# Recognition of a TetR-family regulator by a helical minibinder

The starting design is an 85-residue minibinder that lays its first and third helices against a largely helical surface of a TetR-family transcriptional regulator from Xanthomonadaceae.

Target sequence: MAKQTRQRILDAALTMFNAQGEPNVTTNHIADELEISPGNLYYHFRNKDDIIEQLFARYEERMDIALAAPQGRLPGLEDIWLQLHLVFECIWDYRFLYRDLVEILSRNRRLRLRFARILKRADEQAHMVMRGLSQAGVMRASGTNWPRPRPTCW

Starting binder sequence: DNRKQIEAIYIILVFIVGPYLEIFARYTPVDPETLAELYKEFAERLKEHLDNSADKTPDELKEEFKKELENFFEKLKEAAKEAQQ

The two are predicted to dock like this:
Amino acid sequence: MAKQTRQRILDAALTMFNAQGEPNVTTNHIADELEISPGNLYYHFRNKDDIIEQLFARYEERMDIALAAPQGRLPGLEDIWLQLHLVFECIWDYRFLYRDLVEILSRNRRLRLRFARILKRADEQAHMVMRGLSQAGVMRASGTNWPRPRPTCW
Amino acid sequence: DNRKQIEAIYIILVFIVGPYLEIFARYTPVDPETLAELYKEFAERLKEHLDNSADKTPDELKEEFKKELENFFEKLKEAAKEAQQ
């Protein structure tokens, strides 16, 4: 029962943040939407930033899946499409984060470091995919002249 | 009105696709001007969908952005095939 209410709060918060923007939604708005008391919501989450941090954890897990390298094989062009598609779906479902990204990250150092890790992994995966495409003969002709990958190319 | 959030996604898609194309250009014989035109067309089509978004549900706009991303990818594949001849 407590576990179900906690998940209902997170789901409602995500929906409301995506629809209205995080700054425009209070914990009382979320409690009202769910028809629970503010005290009941406070039992589960001390404040709105606590809710945002849990939503970020969900986003992070999903993005890690979207960025995962193919297991036991080299990447191909269709892996690029699948990756772009999965990344888009994740960004869309958590679009409130991107709407107010600078403000959210400026007030939460832990989230800033975790987001930087995601960006770094995205850069690494893009270079890995391009190298795999070269090995498969899809990319530019001279295999002997492949440029060295640059982690800061993002 | 979700407009600010949708504008952020437009910016992120353009920002993600741009660096990806930069890396792609290093590994492909496709003329850089051709890649630049594909990128410009993609960004312009996304902005057009955003500018026409007032009467659209979030799900409708989502599907429009997905279709534009898919169209961009198909054009990129075709350009790579043509450049290999």

Binder helix 1 runs from a polar site at target Asn18 and Arg99, past Ile91 and Tyr98, to a hydrophobic patch around target Met130. Helix 3 covers target Trp81, Leu84 and Phe88, and its lysines form salt bridges with target Glu78 and Glu89.

All structures and binding effects here are computed rather than measured, and may be mistaken. Each trial mutates the template, meaning the best binder so far.

## 1. L69Y

With L69Y, predicted binding is much weaker. In helix 3, binder Leu69 nestles among target Trp81, Leu84 and Phe88. Tyrosine leaves these for target His85 and the binder shifts, suggesting that the site cannot house a larger, hydroxyl-bearing ring.

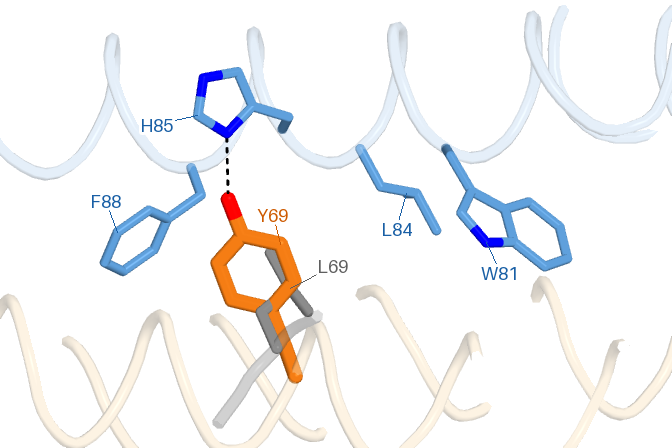
L69Y, with the old side chain gray, the new one orange, and target Trp81, Leu84, His85 and Phe88 blue. Each close-up shows one of several predicted models, with close polar atoms joined by dashes; only those that persist from model to model count as bonds in the text.

## 2. Q5L, Y27P and K62I

Together, Q5L, Y27P and K62I are predicted to weaken binding greatly. In the template, binder Gln5 hydrogen-bonds to the target backbone, binder Tyr27 rests on target Met130, and binder Lys62 pairs with target Glu89. The variant cannot be placed reliably. Lost polar contacts and a proline in helix 1 are plausible but inseparable causes.

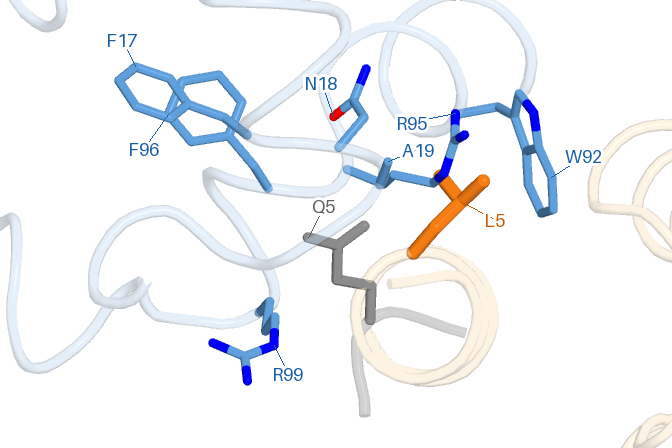
Q5L, overlaid on the template's pose, near target Phe17, Asn18, Arg95 and Arg99.

## 3. R26A

The R26A variant is expected to be a weaker binder. Binder Arg26, late in helix 1, has no stable partner, whereas alanine touches target Leu133. However, the binder moves and its Tyr20 leaves target Ala126 and Met130, which may outweigh the gain.

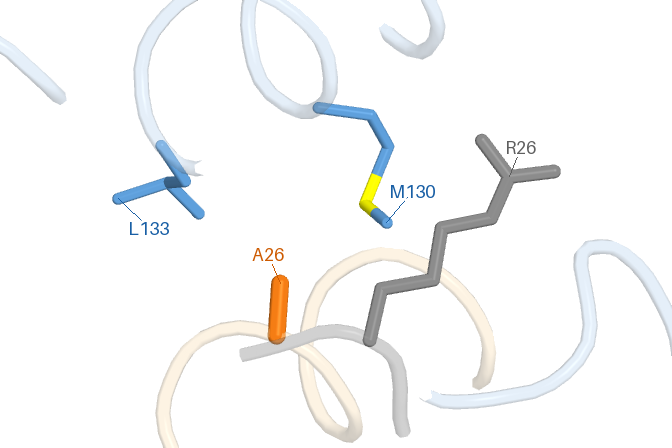
R26A beside target Met130 and Leu133, with the old binder overlaid on the new pose.

## 4. F24L

F24L is computed to be strongly unfavorable. Both side chains reach target Met130 and Met139 from helix 1, but with leucine the binder shifts and its Tyr20 loses target Met130. The broad aromatic ring may be needed to seat this end of the helix.

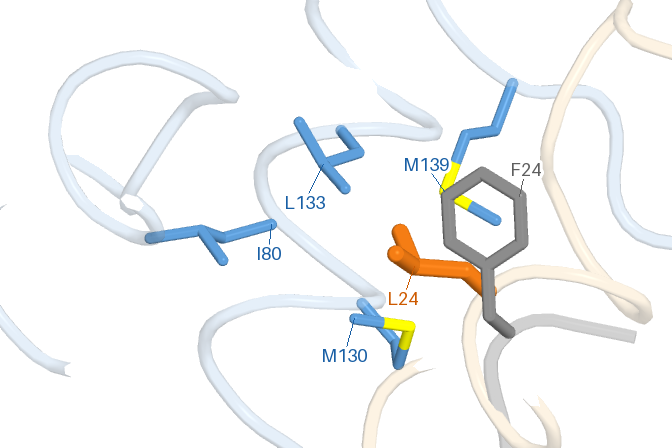
F24L among target Ile80, Met130, Leu133 and Met139.

## 5. Y27R

Y27R makes the design far less likely to bind, by the model. At the end of helix 1, ring packing against target Met130 gives way to a hydrogen bond with the backbone of target Pro75. The binder is displaced, and its Tyr20 loses target Ala126 and Met130. A flexible, charged side chain seems a poor cover for this patch.

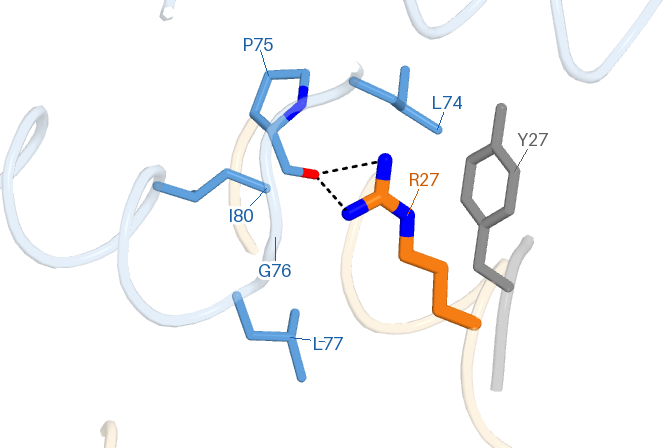
Y27R near target Pro75, Leu77 and Ile80, with the old binder overlaid on the new pose.

## 6. K4E, E22R and F24L

Combining K4E, E22R and F24L in helix 1 leaves predicted binding much weaker. Binder Lys4 lies near the like charge of target Arg99, so glutamate could in principle help, while binder Glu22 has no persistent contact. No dependable arrangement emerges for the variant. F24L, already unfavorable alone, could account for the loss.

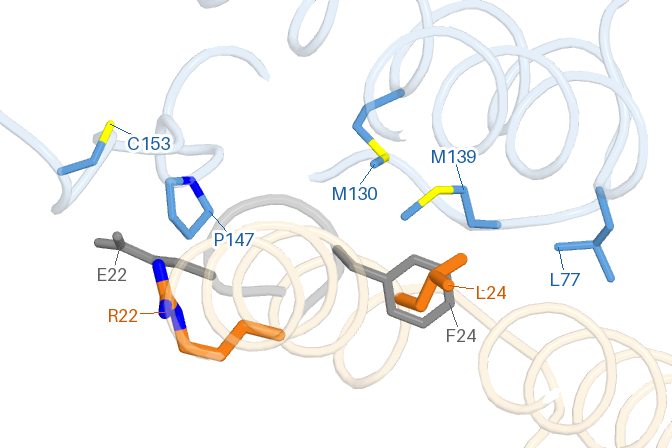
F24L and E22R, with target Leu77, Met130, Met139 and Pro147.

## 7. K77R

K77R is predicted to weaken binding. In helix 3, binder Lys77 lies against target Leu77 and forms a salt bridge with target Glu78. Arginine keeps the packing but loses the bridge as the binder shifts. Geometry apparently matters here as well as charge.

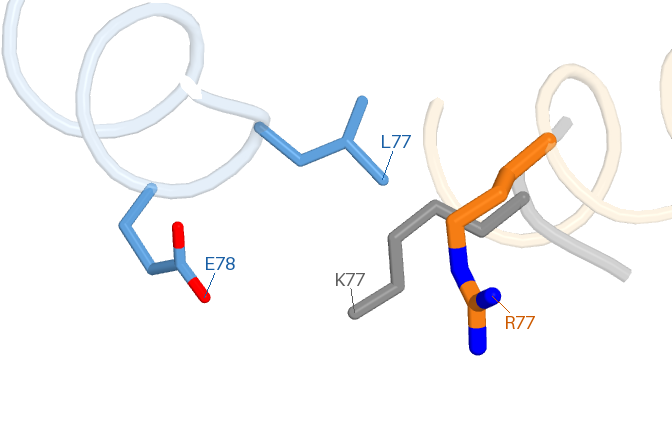
K77R beside target Leu77 and Glu78.

## 8. A8R

A8R is expected to give a much weaker binder. Binder Ala8 in helix 1 fits against target Tyr98. Arginine instead contacts target Arg99 and bonds to its backbone, while the binder moves and its Gln5 loses the bond to target Phe17. A small residue probably lets the helix lie closer.

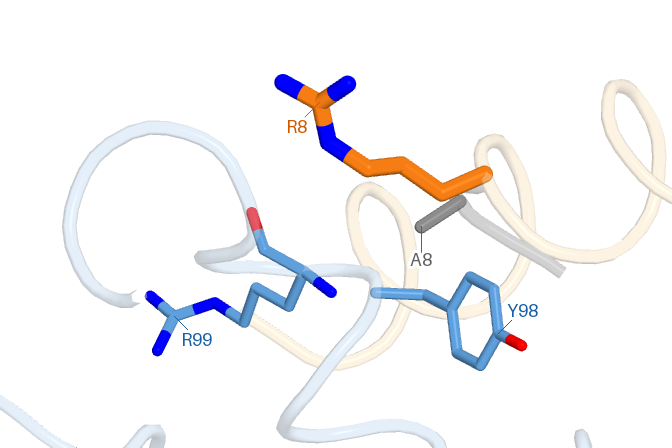
A8R beside target Tyr98 and Arg99.

## 9. Q5E

Predicted binding is weaker with Q5E. Early in helix 1, binder Gln5 hydrogen-bonds to the backbone of target Phe17 and Asn18. Glutamate gains a salt bridge to target Arg99 but loses those bonds, and binder Ala8 leaves target Tyr98. The likely difference is that an amide can donate hydrogen bonds and a carboxylate cannot.

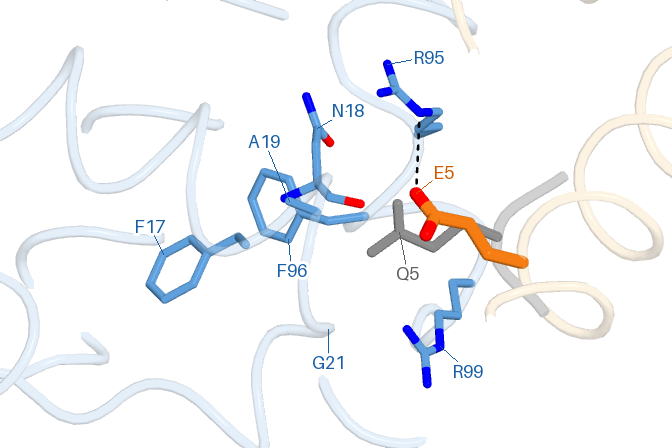
Q5E among target Phe17, Asn18, Arg95 and Arg99.

## 10. I23L, K66V and L69V

The set I23L, K66V and L69V is computed to be highly unfavorable. In the template, binder Ile23 meets target Ala126, His127 and Met130, binder Lys66 pairs with target Glu89, and binder Leu69 sits by target Leu84. The variant's placement is uncertain. Short, branched valines may sacrifice both reach and the stability of helix 3, but no mutation is isolated.

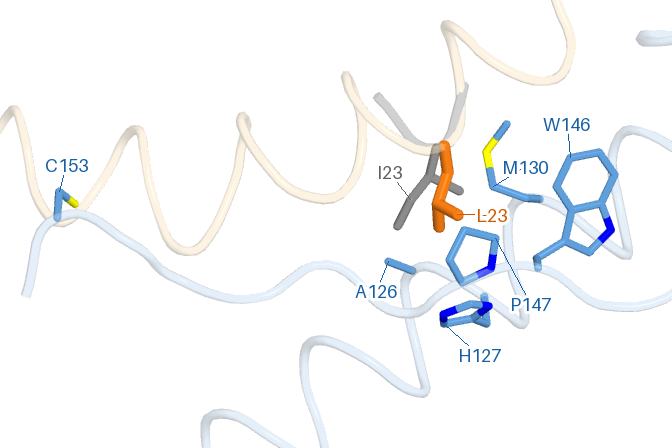
I23L near target Ala126, His127 and Met130.

## 11. A80N

A80N is predicted to strengthen binding, and this variant replaces the starting design as the template. Binder Ala80, late in helix 3, makes no lasting contact, while asparagine grazes target Leu77, Val138 and Met139. Its longer reach may help, although such faint contacts explain little.

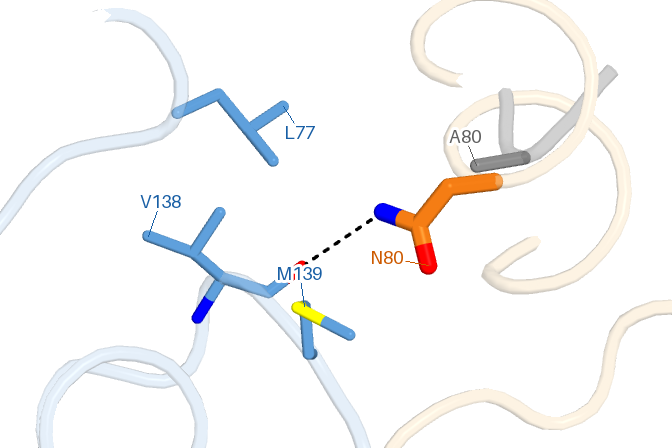
A80N near target Leu77, Val138 and Met139.

## 12. N80S

With N80S, the design is less likely to bind, by the model. The shorter serine gives up the light contacts with target Leu77, Val138 and Met139, suggesting that polarity without reach is insufficient. The template keeps Asn80.

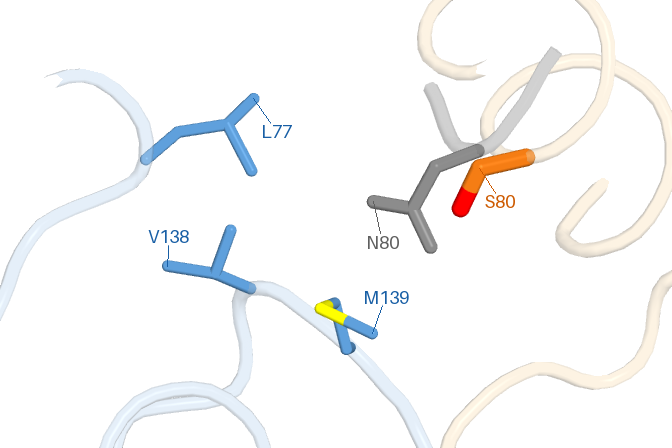
N80S near target Leu77, Val138 and Met139.

## 13. E70K

E70K gives stronger predicted binding and is carried forward. Both side chains lean on target Trp81 from helix 3, and binder Gln5 loses its packing against target Asn18, so contacts do not explain the gain. Removing a negative charge in the vicinity of target Glu78 is one possible reason.

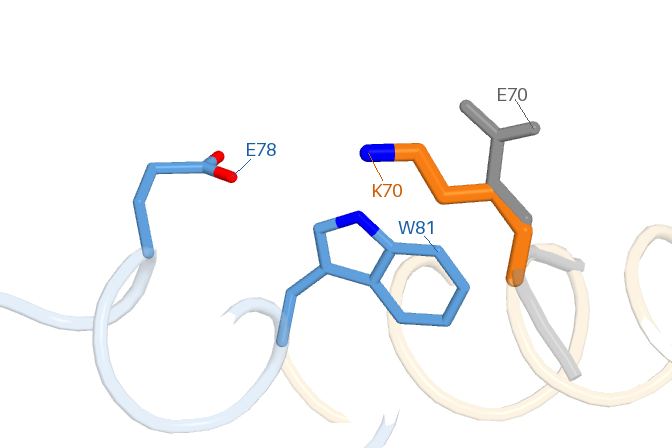
E70K with target Glu78 and Trp81.

## 14. P29M

P29M leaves predicted binding essentially unchanged. In the loop after helix 1, binder Pro29 only brushes target Arg140, Ala141 and Ser142. Methionine settles against target Arg140, and their backbones hydrogen-bond. Lost proline rigidity may offset this, and the template keeps Pro29.

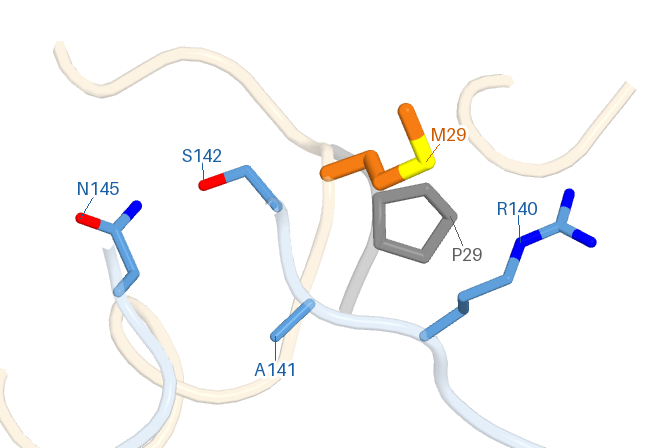
P29M beside target Arg140, Ala141 and Ser142.

## 15. P19H, T28S and L61V

The variant with P19H, T28S and L61V is expected to be a stronger binder and becomes the template. In helix 1, binder His19 hydrogen-bonds to target Asp123, where proline had no regular partner. Binder Ser28 in the loop and Val61 in helix 3 turn glancing contacts into packing against target Met139 and Trp92, respectively.

Elsewhere, binder Ile9 gains target Tyr98 and binder Ile12 loses target Ile91. Removing proline may also steady helix 1, but the credit belongs to the mutations as a group.

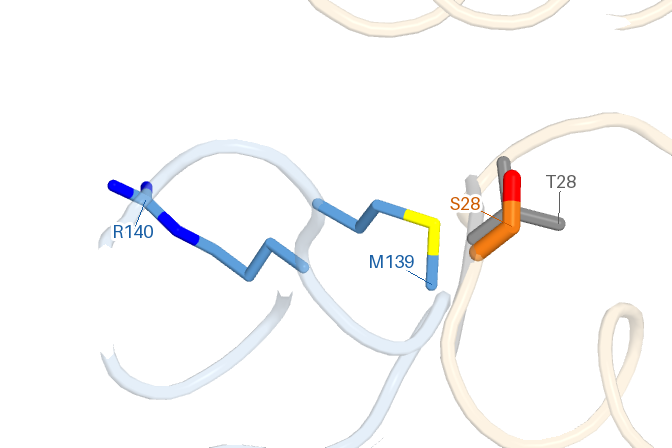
T28S beside target Met139 and Arg140.

## 16. N2E, Y27N and F73H

Jointly, N2E, Y27N and F73H are computed to be unfavorable. Binder position 2 stays peripheral. Binder Asn27 trades tyrosine's contacts with target Met130 and Arg131 for Met139, and its backbone bond moves from target Ala141 to Arg140. In helix 3, binder His73 bonds to target Glu78 but loses Ile80. The polar replacements may not repay the lost hydrophobic packing, though their effects cannot be separated.

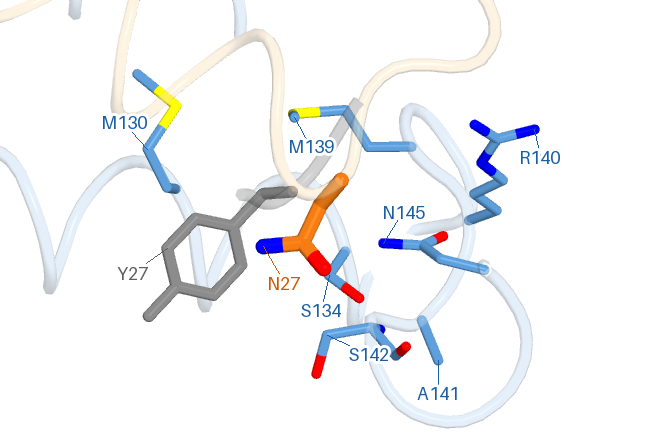
Y27N among target Met130, Met139, Arg140 and Ala141.

## 17. H19F, Y20W and N80L

Predicted binding is about the same with H19F, Y20W and N80L, so the template stands. Its His19, Tyr20 and Asn80 hydrogen-bond to target Asp123, Gln83 and the Val138 backbone, respectively. These bonds vanish, while binder Phe19 meets target Ala122, binder Trp20 retains target Ile80, Leu84 and Met130, and binder Leu80 reaches target Leu77. Nonpolar packing may roughly compensate.

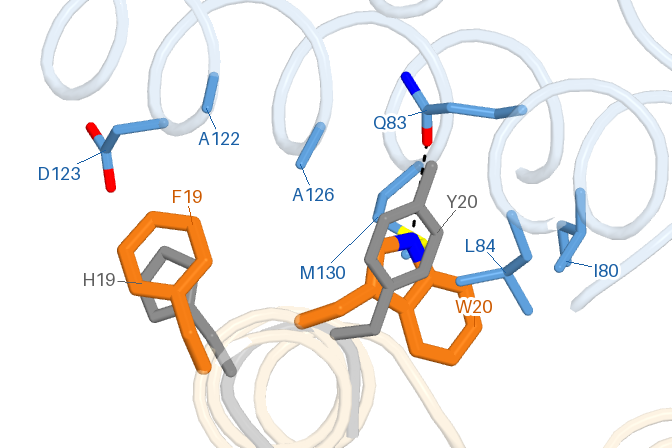
Y20W and H19F with target Ile80, Gln83, Leu84, Ala122, Asp123 and Met130.

## 18. I23Q

I23Q is computed to be roughly neutral and is not retained. Glutamine preserves this helix 1 position's packing against target Ala126, His127 and Met130 and adds a hydrogen bond to the histidine. The cost of stripping water from the amide may cancel that benefit.

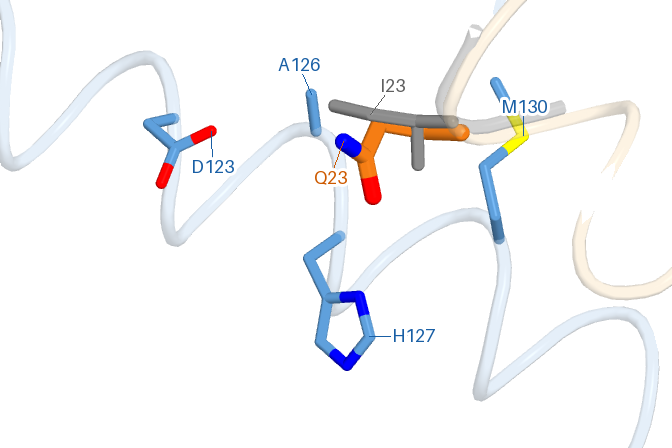
I23Q beside target Ala126, His127 and Met130.

## 19. I9V, K70Y and Q84L

With I9V, K70Y and Q84L, the design is about as likely to bind, by the model, and the template is kept. Binder Val9 loses target Tyr98 but holds Ile91, Trp92 and Arg95. Binder Tyr70 rests on target Trp81 as lysine does. At the end of helix 3, binder Leu84 exchanges a bond to the target Val138 backbone for contact with Met139. Small gains and losses may be masking one another.

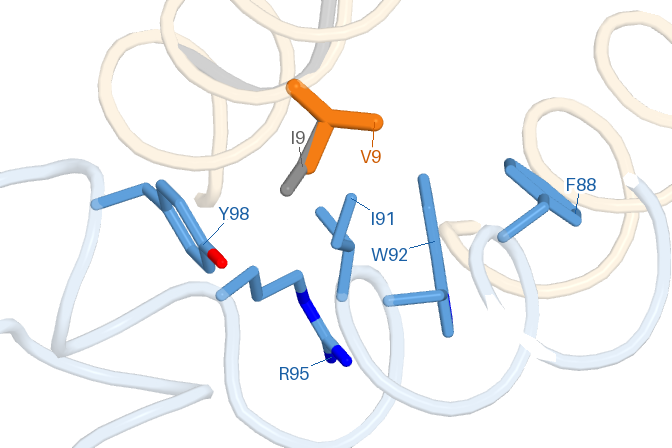
I9V among target Ile91, Trp92, Arg95 and Tyr98.

## The final design and what the target favors

The best design is the template from trial 15, carrying P19H, T28S, L61V, E70K and A80N. Its predicted binding is much stronger than the starting design's, and its interface is modelled with confidence.

Final binder sequence: DNRKQIEAIYIILVFIVGHYLEIFARYSPVDPETLAELYKEFAERLKEHLDNSADKTPDEVKEEFKKELKNFFEKLKEANKEAQQ

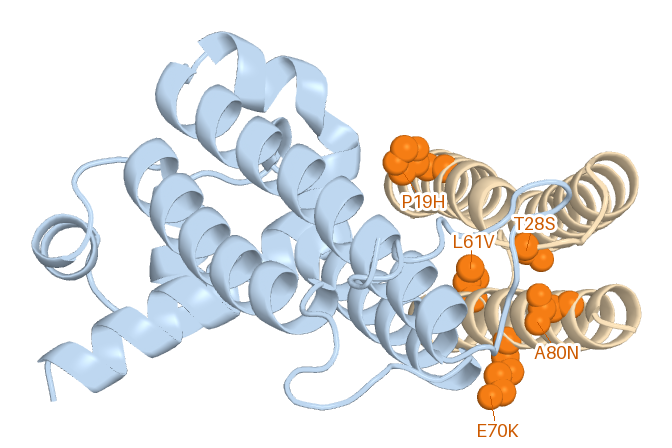
The final complex, with the target pale blue, the binder pale orange and side chains that differ from the start as orange spheres.

The predictions favor a closely fitted hydrophobic core. On binder helix 1, that means a small residue at position 8 against target Tyr98, and aromatic rings at 20, 24 and 27 around target Met130, while position 23 accepts isoleucine or glutamine. On helix 3, it means binder Leu69 among target Trp81, Leu84 and Phe88, probably supported by binder Phe73.

Around this core, they favor binder Gln5 for bonding to the target backbone, lysine at 77 for target Glu78, lysine over glutamate at 70, and a side chain at 80 long enough to reach the target loop at Val138 and Met139. Binder His19, Ser28 and Val61 are favored as a set. Binder Lys62 and Lys66 pair with target Glu89, though neither is tested alone.

The changes to avoid, by these predictions, are added bulk at binder positions 8 and 69, loss of the rings at 24 and 27, an acid at 5, and trimming Arg26 to alanine. A new hydrogen bond or salt bridge is not expected to help when it costs established packing.